# Working through a minibinder against a bacterial GIY-YIG domain-containing protein

Target, a bacterial GIY-YIG domain-containing protein: MTCFVYVLGSAGKARYLTYVGWTLDVERRLAQHNNGSGARSTRGRNWILLHVEQYATRQEAMSREWHLKRDRAFRKSLVRRATAAANISAPHSGTDC

Starting binder, 85 residues: GKEELEEIISEFESLAEEMSKDENPVVQIRARSFLQFLRQLRKELAAGEDPSEIRAELEEYARAVLPFHPDNPEVRRLVLEFLNQ

Here is the predicted structure of the unmutated complex.
């Protein structure tokens, strides 16, 4: 049996949202998150797969899910990479003068 | 426009279809999840959604994919080409 722990993000909206879960079937679960109807303005936004990990047992996946739900720094790092207008320029370190 | 975006989506679909056959389950899942997203964007484009909104959403997914596909340098290169023009 193969279990997956995943992090979803909601792309392209004013406020970026994340969702942490575990599943035996990532494709089906992602489709359920995105299975809305109606115009984009009313049905919500598409969820994208920001991160996925594989585990051999449900117990391992559930434990990891619990930790990921509490790891804001990690989830923020995933969000920053997805939403950055990021370029290869060096980050601004501030001006001492 | 719509035609250019449909071509870009097709390129990503071809790449993701190839990756969906990888032996590594994590690679398979990332590829199949991306395919599902691309097909949803294609449906939205056919339904008349704004192509510039579709492109922006694809760019965000491409950025999210790049750090988490180190096992396939061709995927990384293609994504960077798309994001950098």
């Amino acid at each position: 049996m193969t279990c997956f722990v995943y992090v979803l993000g909601s792309a392209g909206k004013a406020r970026y949202l994340t969702y942490v879960g575990w599943t035996l079937d990532v494709e089906r679960r992602l489709a359920q998150h995105n299975n809305g109807s109606g115009a984009r303005s009313t049905r919500g936004r598409n969820w994208i797969l920001l991160h996925v990990e594989q585990y051999a047992t449900r117990q391992e996946a559930m434990s990891r899910e619990w930790h990921l739900k509490r790891d804001r720094a990690f989830r923020k790092s995933l969000v920053r990479r997805a939403t950055a207008a990021a370029n290869i320029s060096a980050p601004h370190s501030g001006t001492d003068c | 426009g719509k035609e250019e975006l449909e071509e870009i989506i097709s390129e990503f679909e071809s790449l993701a279809e190839e990756m969906s056959k990888d032996e590594n389950p994590v690679v398979q899942i990332r590829a199949r999840s991306f395919l599902q997203f691309l097909r949803q964007l294609r449906k939205e484009l056919a339904a008349g959604e704004d192509p510039s909104e579709i492109r922006a959403e694809l760019e965000e997914y491409a950025r999210a994919v790049l750090p988490f596909h180190p096992d396939n340098p061709e995927v990384r290169r293609l994504v960077l080409e798309f994001l950098n023009q």

The target site centered on a strand surface formed by F4, I48 to V52 and Q54. Around it lay a helix carrying V26, E27, L30 and A31, a polar stretch with R40, R43 and N46, and a helical patch at R81 and A82. The binder met this surface mainly with helices 2 and 3.

Every structure and binding outcome here was computed, and none was measured. Each mutant was built on the incumbent, meaning the best design up to that point, and compared with it.

## 1. E60Y

Grafting E60Y onto the starting binder loosened its predicted grip. The glutamate, on helix 3, had only grazed the target, whereas tyrosine rested against target A11, Y16, I48, A82 and T83. However, binder Q36 lost its hold on target A31, and binder E44 lost its salt bridge to target R40. Those distant losses may have outweighed the local gain.

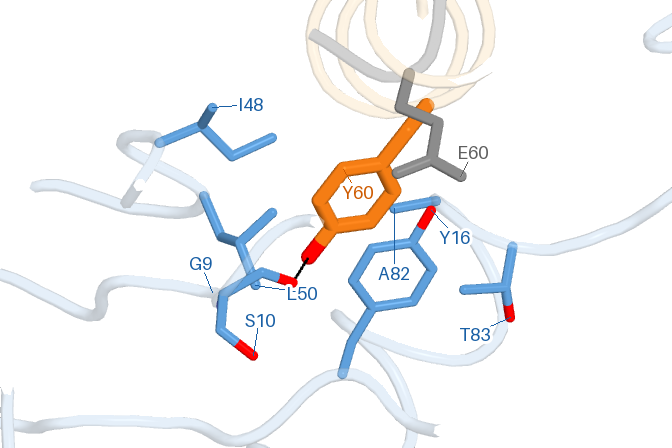
E60Y near target Y16, I48, A82 and T83, with the old side chain gray, the new one orange and target residues blue. Each close-up shows one of several predicted models, with close polar atoms joined by dashes; the discussion ignores those that don't recur across predictions.

## 2. E44K

E44K left the design a weaker binder in the prediction. On helix 2, E44 had formed salt bridges with target R40 and R43 and a hydrogen bond to N46. Lysine merely brushed N46, the binder shifted, and its E49 and E57 also lost touch with R40. A positive charge facing arginines was the likely problem.

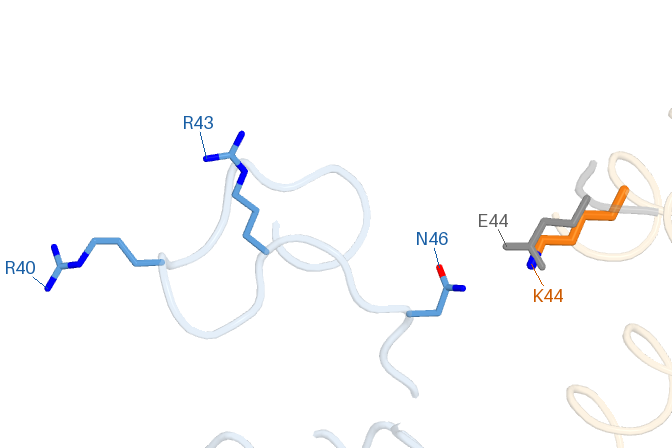
E44K beside target R40, R43 and N46.

## 3. I29F

So here was the deal with I29F: it was predicted to bind far worse. The isoleucine, on helix 2, had nestled against target F4 and V26, and the mutant yielded no reliable complex. Phenylalanine is hydrophobic too, which suggests that this spot was particular about size and shape.

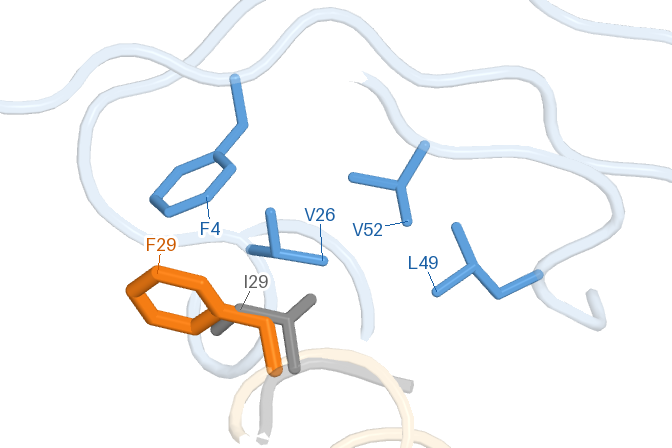
I29F overlaid on the incumbent's pose, near target F4, V26, L49 and V52.

## 4. F37Q/Y61T

With F37Q/Y61T in place, the binder fell far short of the incumbent's predicted binding. F37 on helix 2 had covered target N46 and I48, while Y61 on helix 3 also leaned on I48. No trustworthy binding mode remained. Smaller polar side chains probably left I48 poorly covered, though the effects of the changes could not be separated.

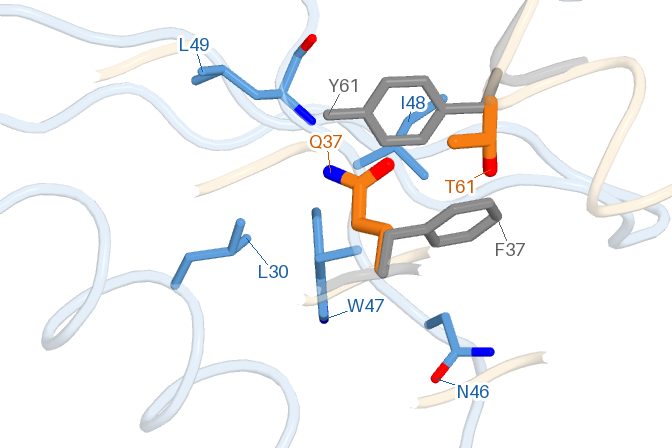
F37Q/Y61T overlaid on the incumbent's pose, near target N46, I48 and L49.

## 5. E49K/R63E

In the modelling, E49K/R63E appeared to compromise binding severely. The binder's loop residue E49 had lain against target R40, and R63 on helix 3 had touched target A82 and hydrogen-bonded to its backbone. The mutant could not be placed with confidence. Lysine may have repelled R40, and glutamate cannot replace arginine as a hydrogen-bond donor, so either charge reversal was suspect.

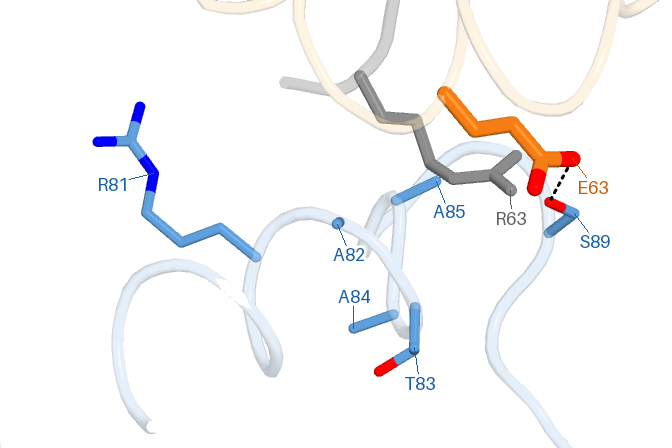
R63E beside target R81, A82, T83 and A84.

## 6. Y61R/V75L

Adding Y61R/V75L to the incumbent greatly loosened its modelled grip, and no dependable complex emerged. Binder V75, on helix 4, had made no consistent target contact. Suspicion therefore fell on trading Y61's ring for a charged group beside hydrophobic target I48, although V75L could have disturbed the binder's own fold.

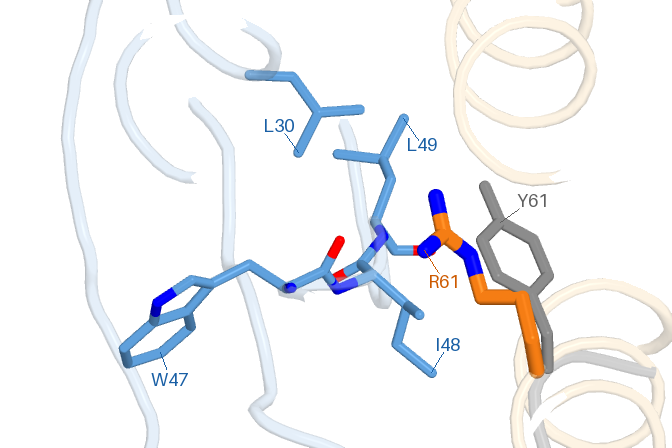
Y61R overlaid on the incumbent's pose, near target L30, W47, I48 and L49.

## 7. E44D

E44D left the design about as good a binder, by prediction. Aspartate kept the salt bridges to target R40 and R43 but gave up the hydrogen bond to N46. Elsewhere, binder E60 settled against target Y16 and A82, while binder E57 sat less snugly on N46. Set beside E44K, this suggested that charge mattered more than length here. The incumbent kept E44.

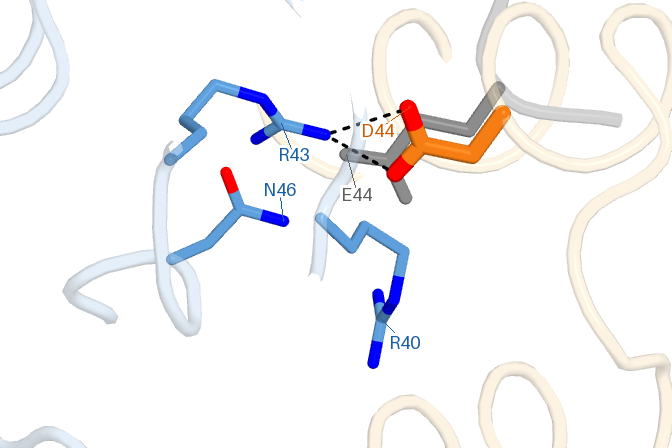
E44D beside target R40, R43 and N46.

## 8. E60N

The story with E60N was weaker predicted binding. Asparagine found no lasting partner, and the binder moved. Its F68 reached target R81, but its E44 lost the salt bridge to R43 and its E57 let go of N46. Both replacements at position 60 removed a negative charge near an arginine-rich surface, so the glutamate may have helped despite its faint direct contact.

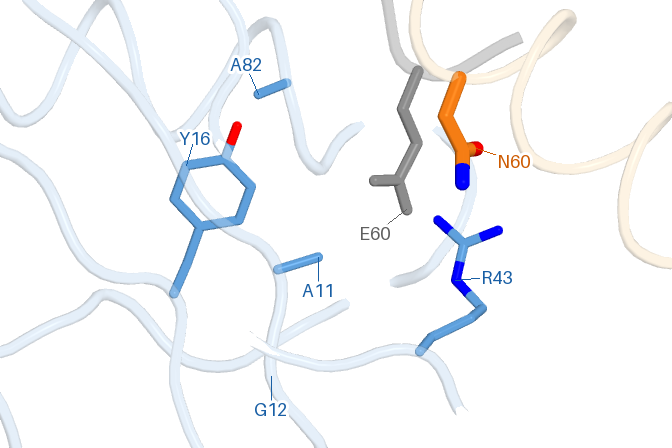
E60N near target A11, Y16, R43 and A82.

## 9. V26I/E44K

With V26I/E44K in place, the binder underperformed the incumbent in the prediction. Binder V26, on helix 2, had only skimmed target V52 and Q54. Isoleucine pressed against both and reached F4 and E53 as well. Meanwhile, K44 again gave up the salt bridges to target R40 and R43. The added packing did not rescue E44K, and V26I was never tried alone.

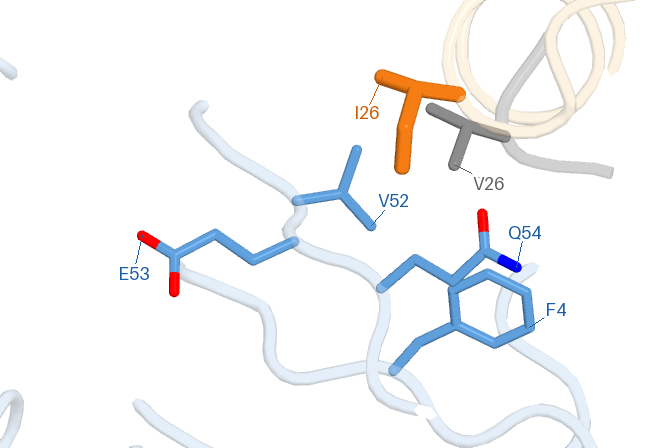
V26I beside target F4, V52, E53 and Q54.

## 10. Y61M

Going by the computation, Y61M appeared to damage binding badly. The tyrosine's contact with target I48 gave way to a complex too uncertain to interpret. This time position 61 was changed alone, and to a hydrophobic residue. Greasiness was apparently not enough, and the flat ring, its hydroxyl or both seemed to matter.

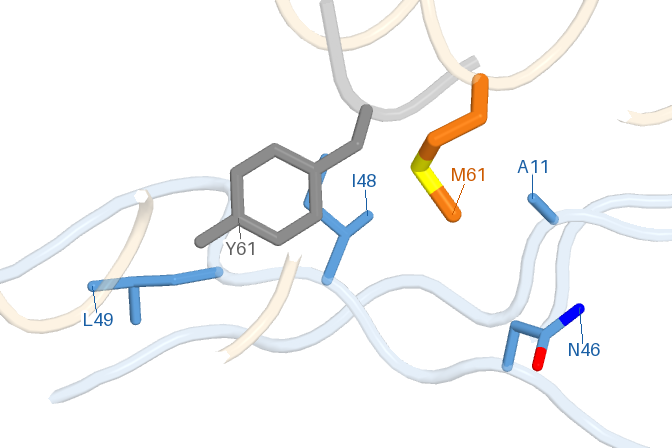
Y61M near target A11, N46, I48 and L49.

## 11. E49Y/Y61M

Putting E49Y/Y61M into the incumbent sharply weakened its predicted hold. The changes replaced the binder residues touching target R40 and I48, respectively, and no credible arrangement resulted. Y61M had done the same by itself, so all this showed about E49Y was that it did not compensate.

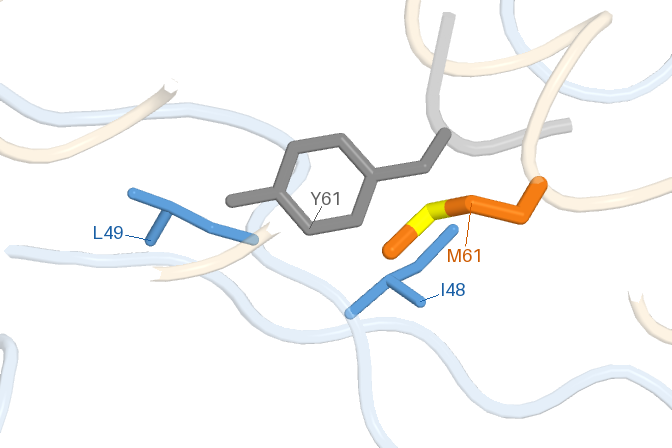
Y61M beside target I48 and L49.

## 12. I29K

I29K made for a far weaker predicted binder, again without a reliable complex. Lysine brought a charge to where isoleucine had met nonpolar target F4 and V26, and burying a charge is usually costly. Together with I29F, this pointed to a need for a compact hydrophobic side chain.

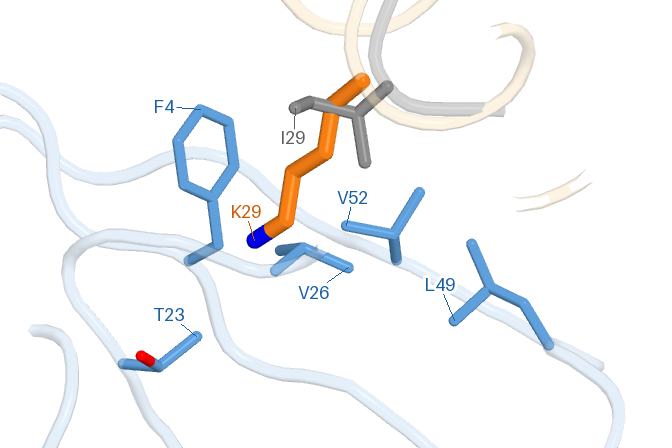
I29K overlaid on the incumbent's pose, near target F4, V26, L49 and V52.

## 13. A64V

Here was the deal with A64V: it was predicted to bind better. Alanine, on helix 3, had hardly reached target L50 and A82, whereas valine sat firmly against both. Its extra methyl groups probably filled a small hydrophobic gap, and no contacts were lost elsewhere. This mutant became the incumbent.

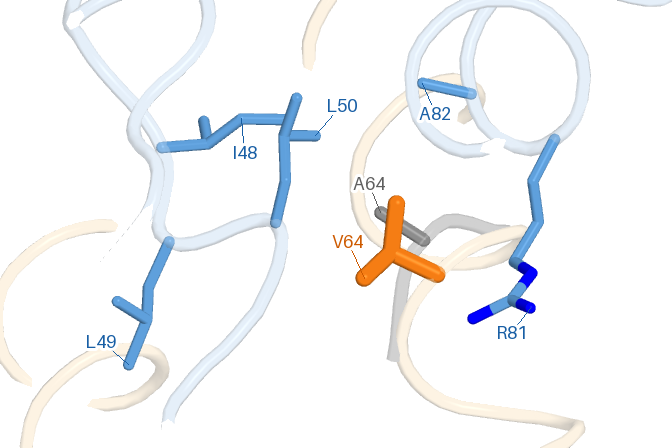
A64V near target I48, L50, R81 and A82.

## 14. V26A/E44K

With V26A/E44K in place, the binder trailed the new incumbent by a wide predicted margin and could not be positioned reliably. Alanine shortened a side chain bordering target V52 and Q54, while lysine again faced R40 and R43. The drop exceeded that of E44K alone, hinting that binder V26 contributed something, although the background now included V64.

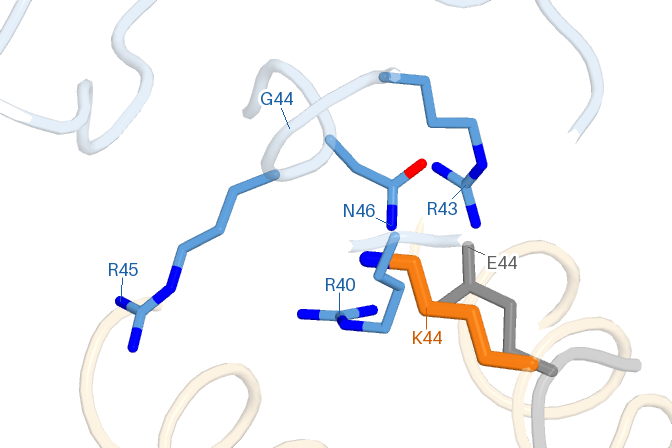
E44K overlaid on the incumbent's pose, near target R40, R43, R45 and N46.

## 15. V26N/V64I

In the prediction, V26N/V64I appeared to compromise binding heavily, leaving no convincing complex. Asparagine put a polar group near target V52, and isoleucine added bulk where valine already met target L50 and A82. A polarity mismatch and crowding were both plausible, but neither change was isolated.

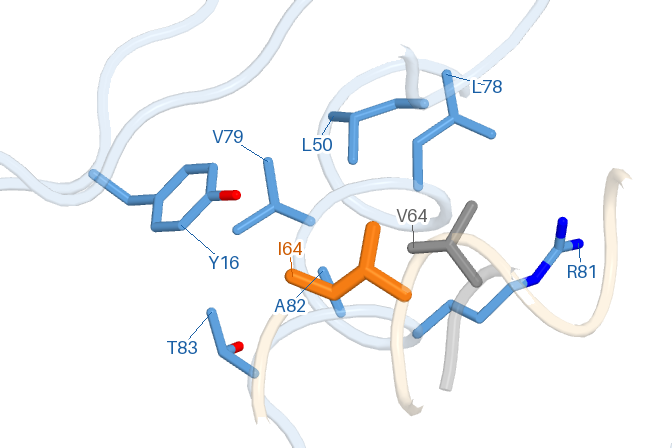
V64I overlaid on the incumbent's pose, near target Y16, L50, R81 and A82.

## 16. R30Q/P67S

Grafting R30Q/P67S onto the incumbent improved its predicted grip. Q30 on helix 2 stayed against target V52, and S67 on helix 3 stayed against target R81. The new contacts came from binder F68, which now lay on target L50 and H51. Removing proline may have relaxed helix 3, or neutral glutamine may have suited V52 better. Neither could be credited alone, and both joined V64 in the new incumbent.

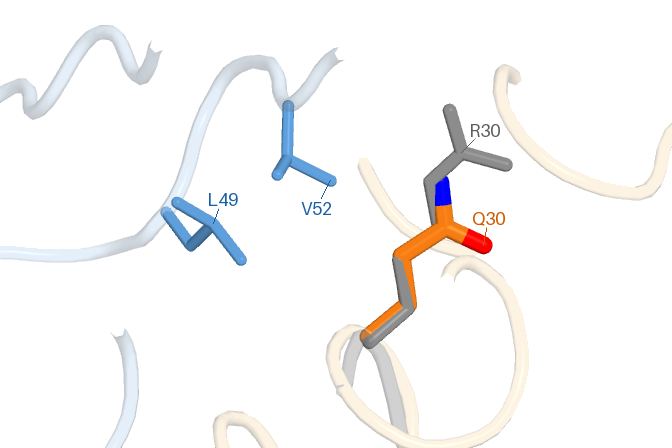
R30Q beside target L49 and V52.

## 17. V64K

V64K left the design a much weaker binder in the modelling. Valine had fitted against target L50 and A82, and the lysine mutant produced no dependable complex. A long, charged side chain presumably could not be accommodated in that small nonpolar space.

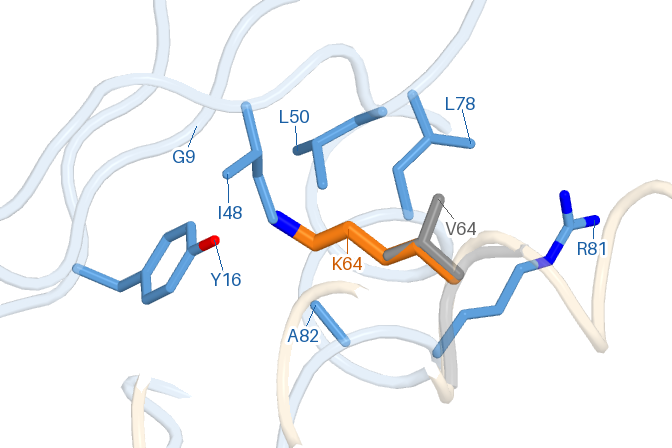
V64K overlaid on the incumbent's pose, near target I48, L50, R81 and A82.

## 18. E49G/P70R

The verdict on E49G/P70R was poorer predicted binding. Neither of these binder loop residues touched the target consistently in the incumbent. G49 did not either, while R70 gained a salt bridge to target D96. The contacts did not explain the decline, though adding glycine and removing proline could both have made the loops floppier.

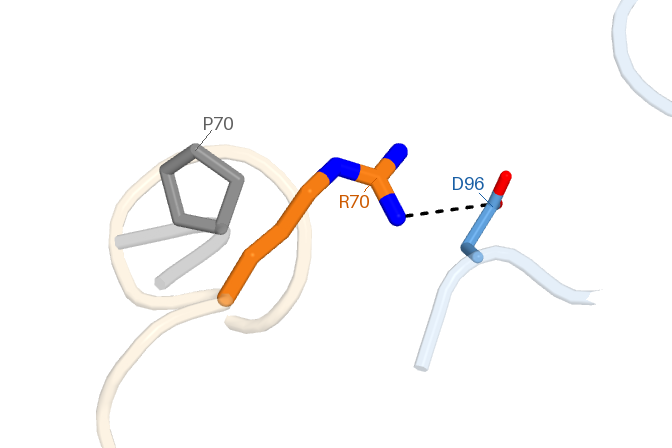
P70R beside target D96.

## 19. E57Q

With E57Q in place, the binder fell below the incumbent in predicted binding. On helix 3, E57 had rested against target R45 and hydrogen-bonded to both the backbone and side chain of N46. Glutamine kept the side-chain bond but lost the backbone bond and the R45 contact. Both it and binder E60 now touched target A11, apparently a poor trade for a carboxylate beside R45 and N46.

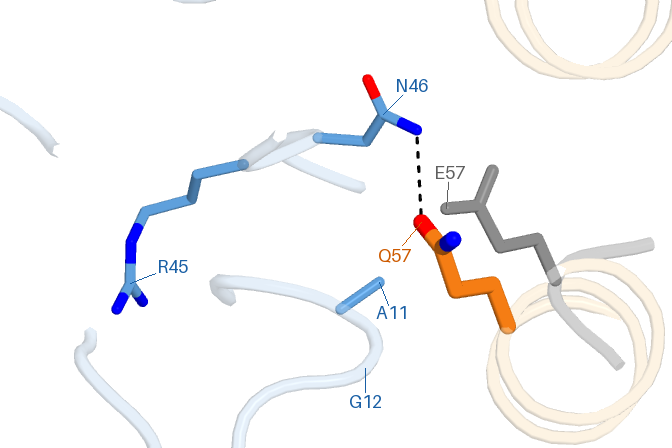
E57Q near target A11, G12, R45 and N46.

## The final design and what the target wants

The best design overall carried R30Q/A64V/P67S and was predicted to bind far better than the start, with a confidently modelled interface.

Final binder: GKEELEEIISEFESLAEEMSKDENPVVQIQARSFLQFLRQLRKELAAGEDPSEIRAELEEYARVVLSFHPDNPEVRRLVLEFLNQ

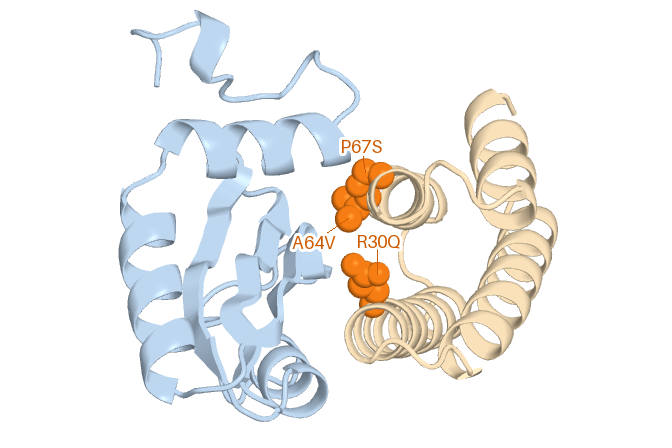
The final complex, with the target pale blue, the binder pale orange and side chains that differ from the start as orange spheres.

The predictions favor closely fitted hydrophobic side chains at the center of the interface. That means isoleucine at binder position 29 against target F4 and V26, valine at 64 against L50 and A82, and tyrosine at 61 against I48. In the final model, Y61 also hydrogen-bonded to the target's L49 backbone, a possible reason that methionine could not stand in. Binder F37 on target I48 and binder F68 on target L50 and H51 extended this core, though neither was changed alone. Q30 and S67 are supported only as a pair.

Facing the target's arginine-rich stretch, the predictions favor acids: glutamate or aspartate at binder position 44, and glutamate at 57 and 60. Their partners varied between models. In the final one, binder E44 and E57 hydrogen-bonded to target N46, while binder E53 and E60 formed salt bridges with R45. Binder Q36 and R63 hydrogen-bonded to target backbone at the flanks, so donors there look worth keeping, although that is less well tested.

The predictions argue against lysine at binder positions 29, 44 or 64, phenylalanine at 29, replacing Y61, and neutralizing E57 or E60. Extra contacts alone were a poor guide, and the clearest single predicted gain came from a slightly larger hydrophobic side chain that left the rest of the interface intact.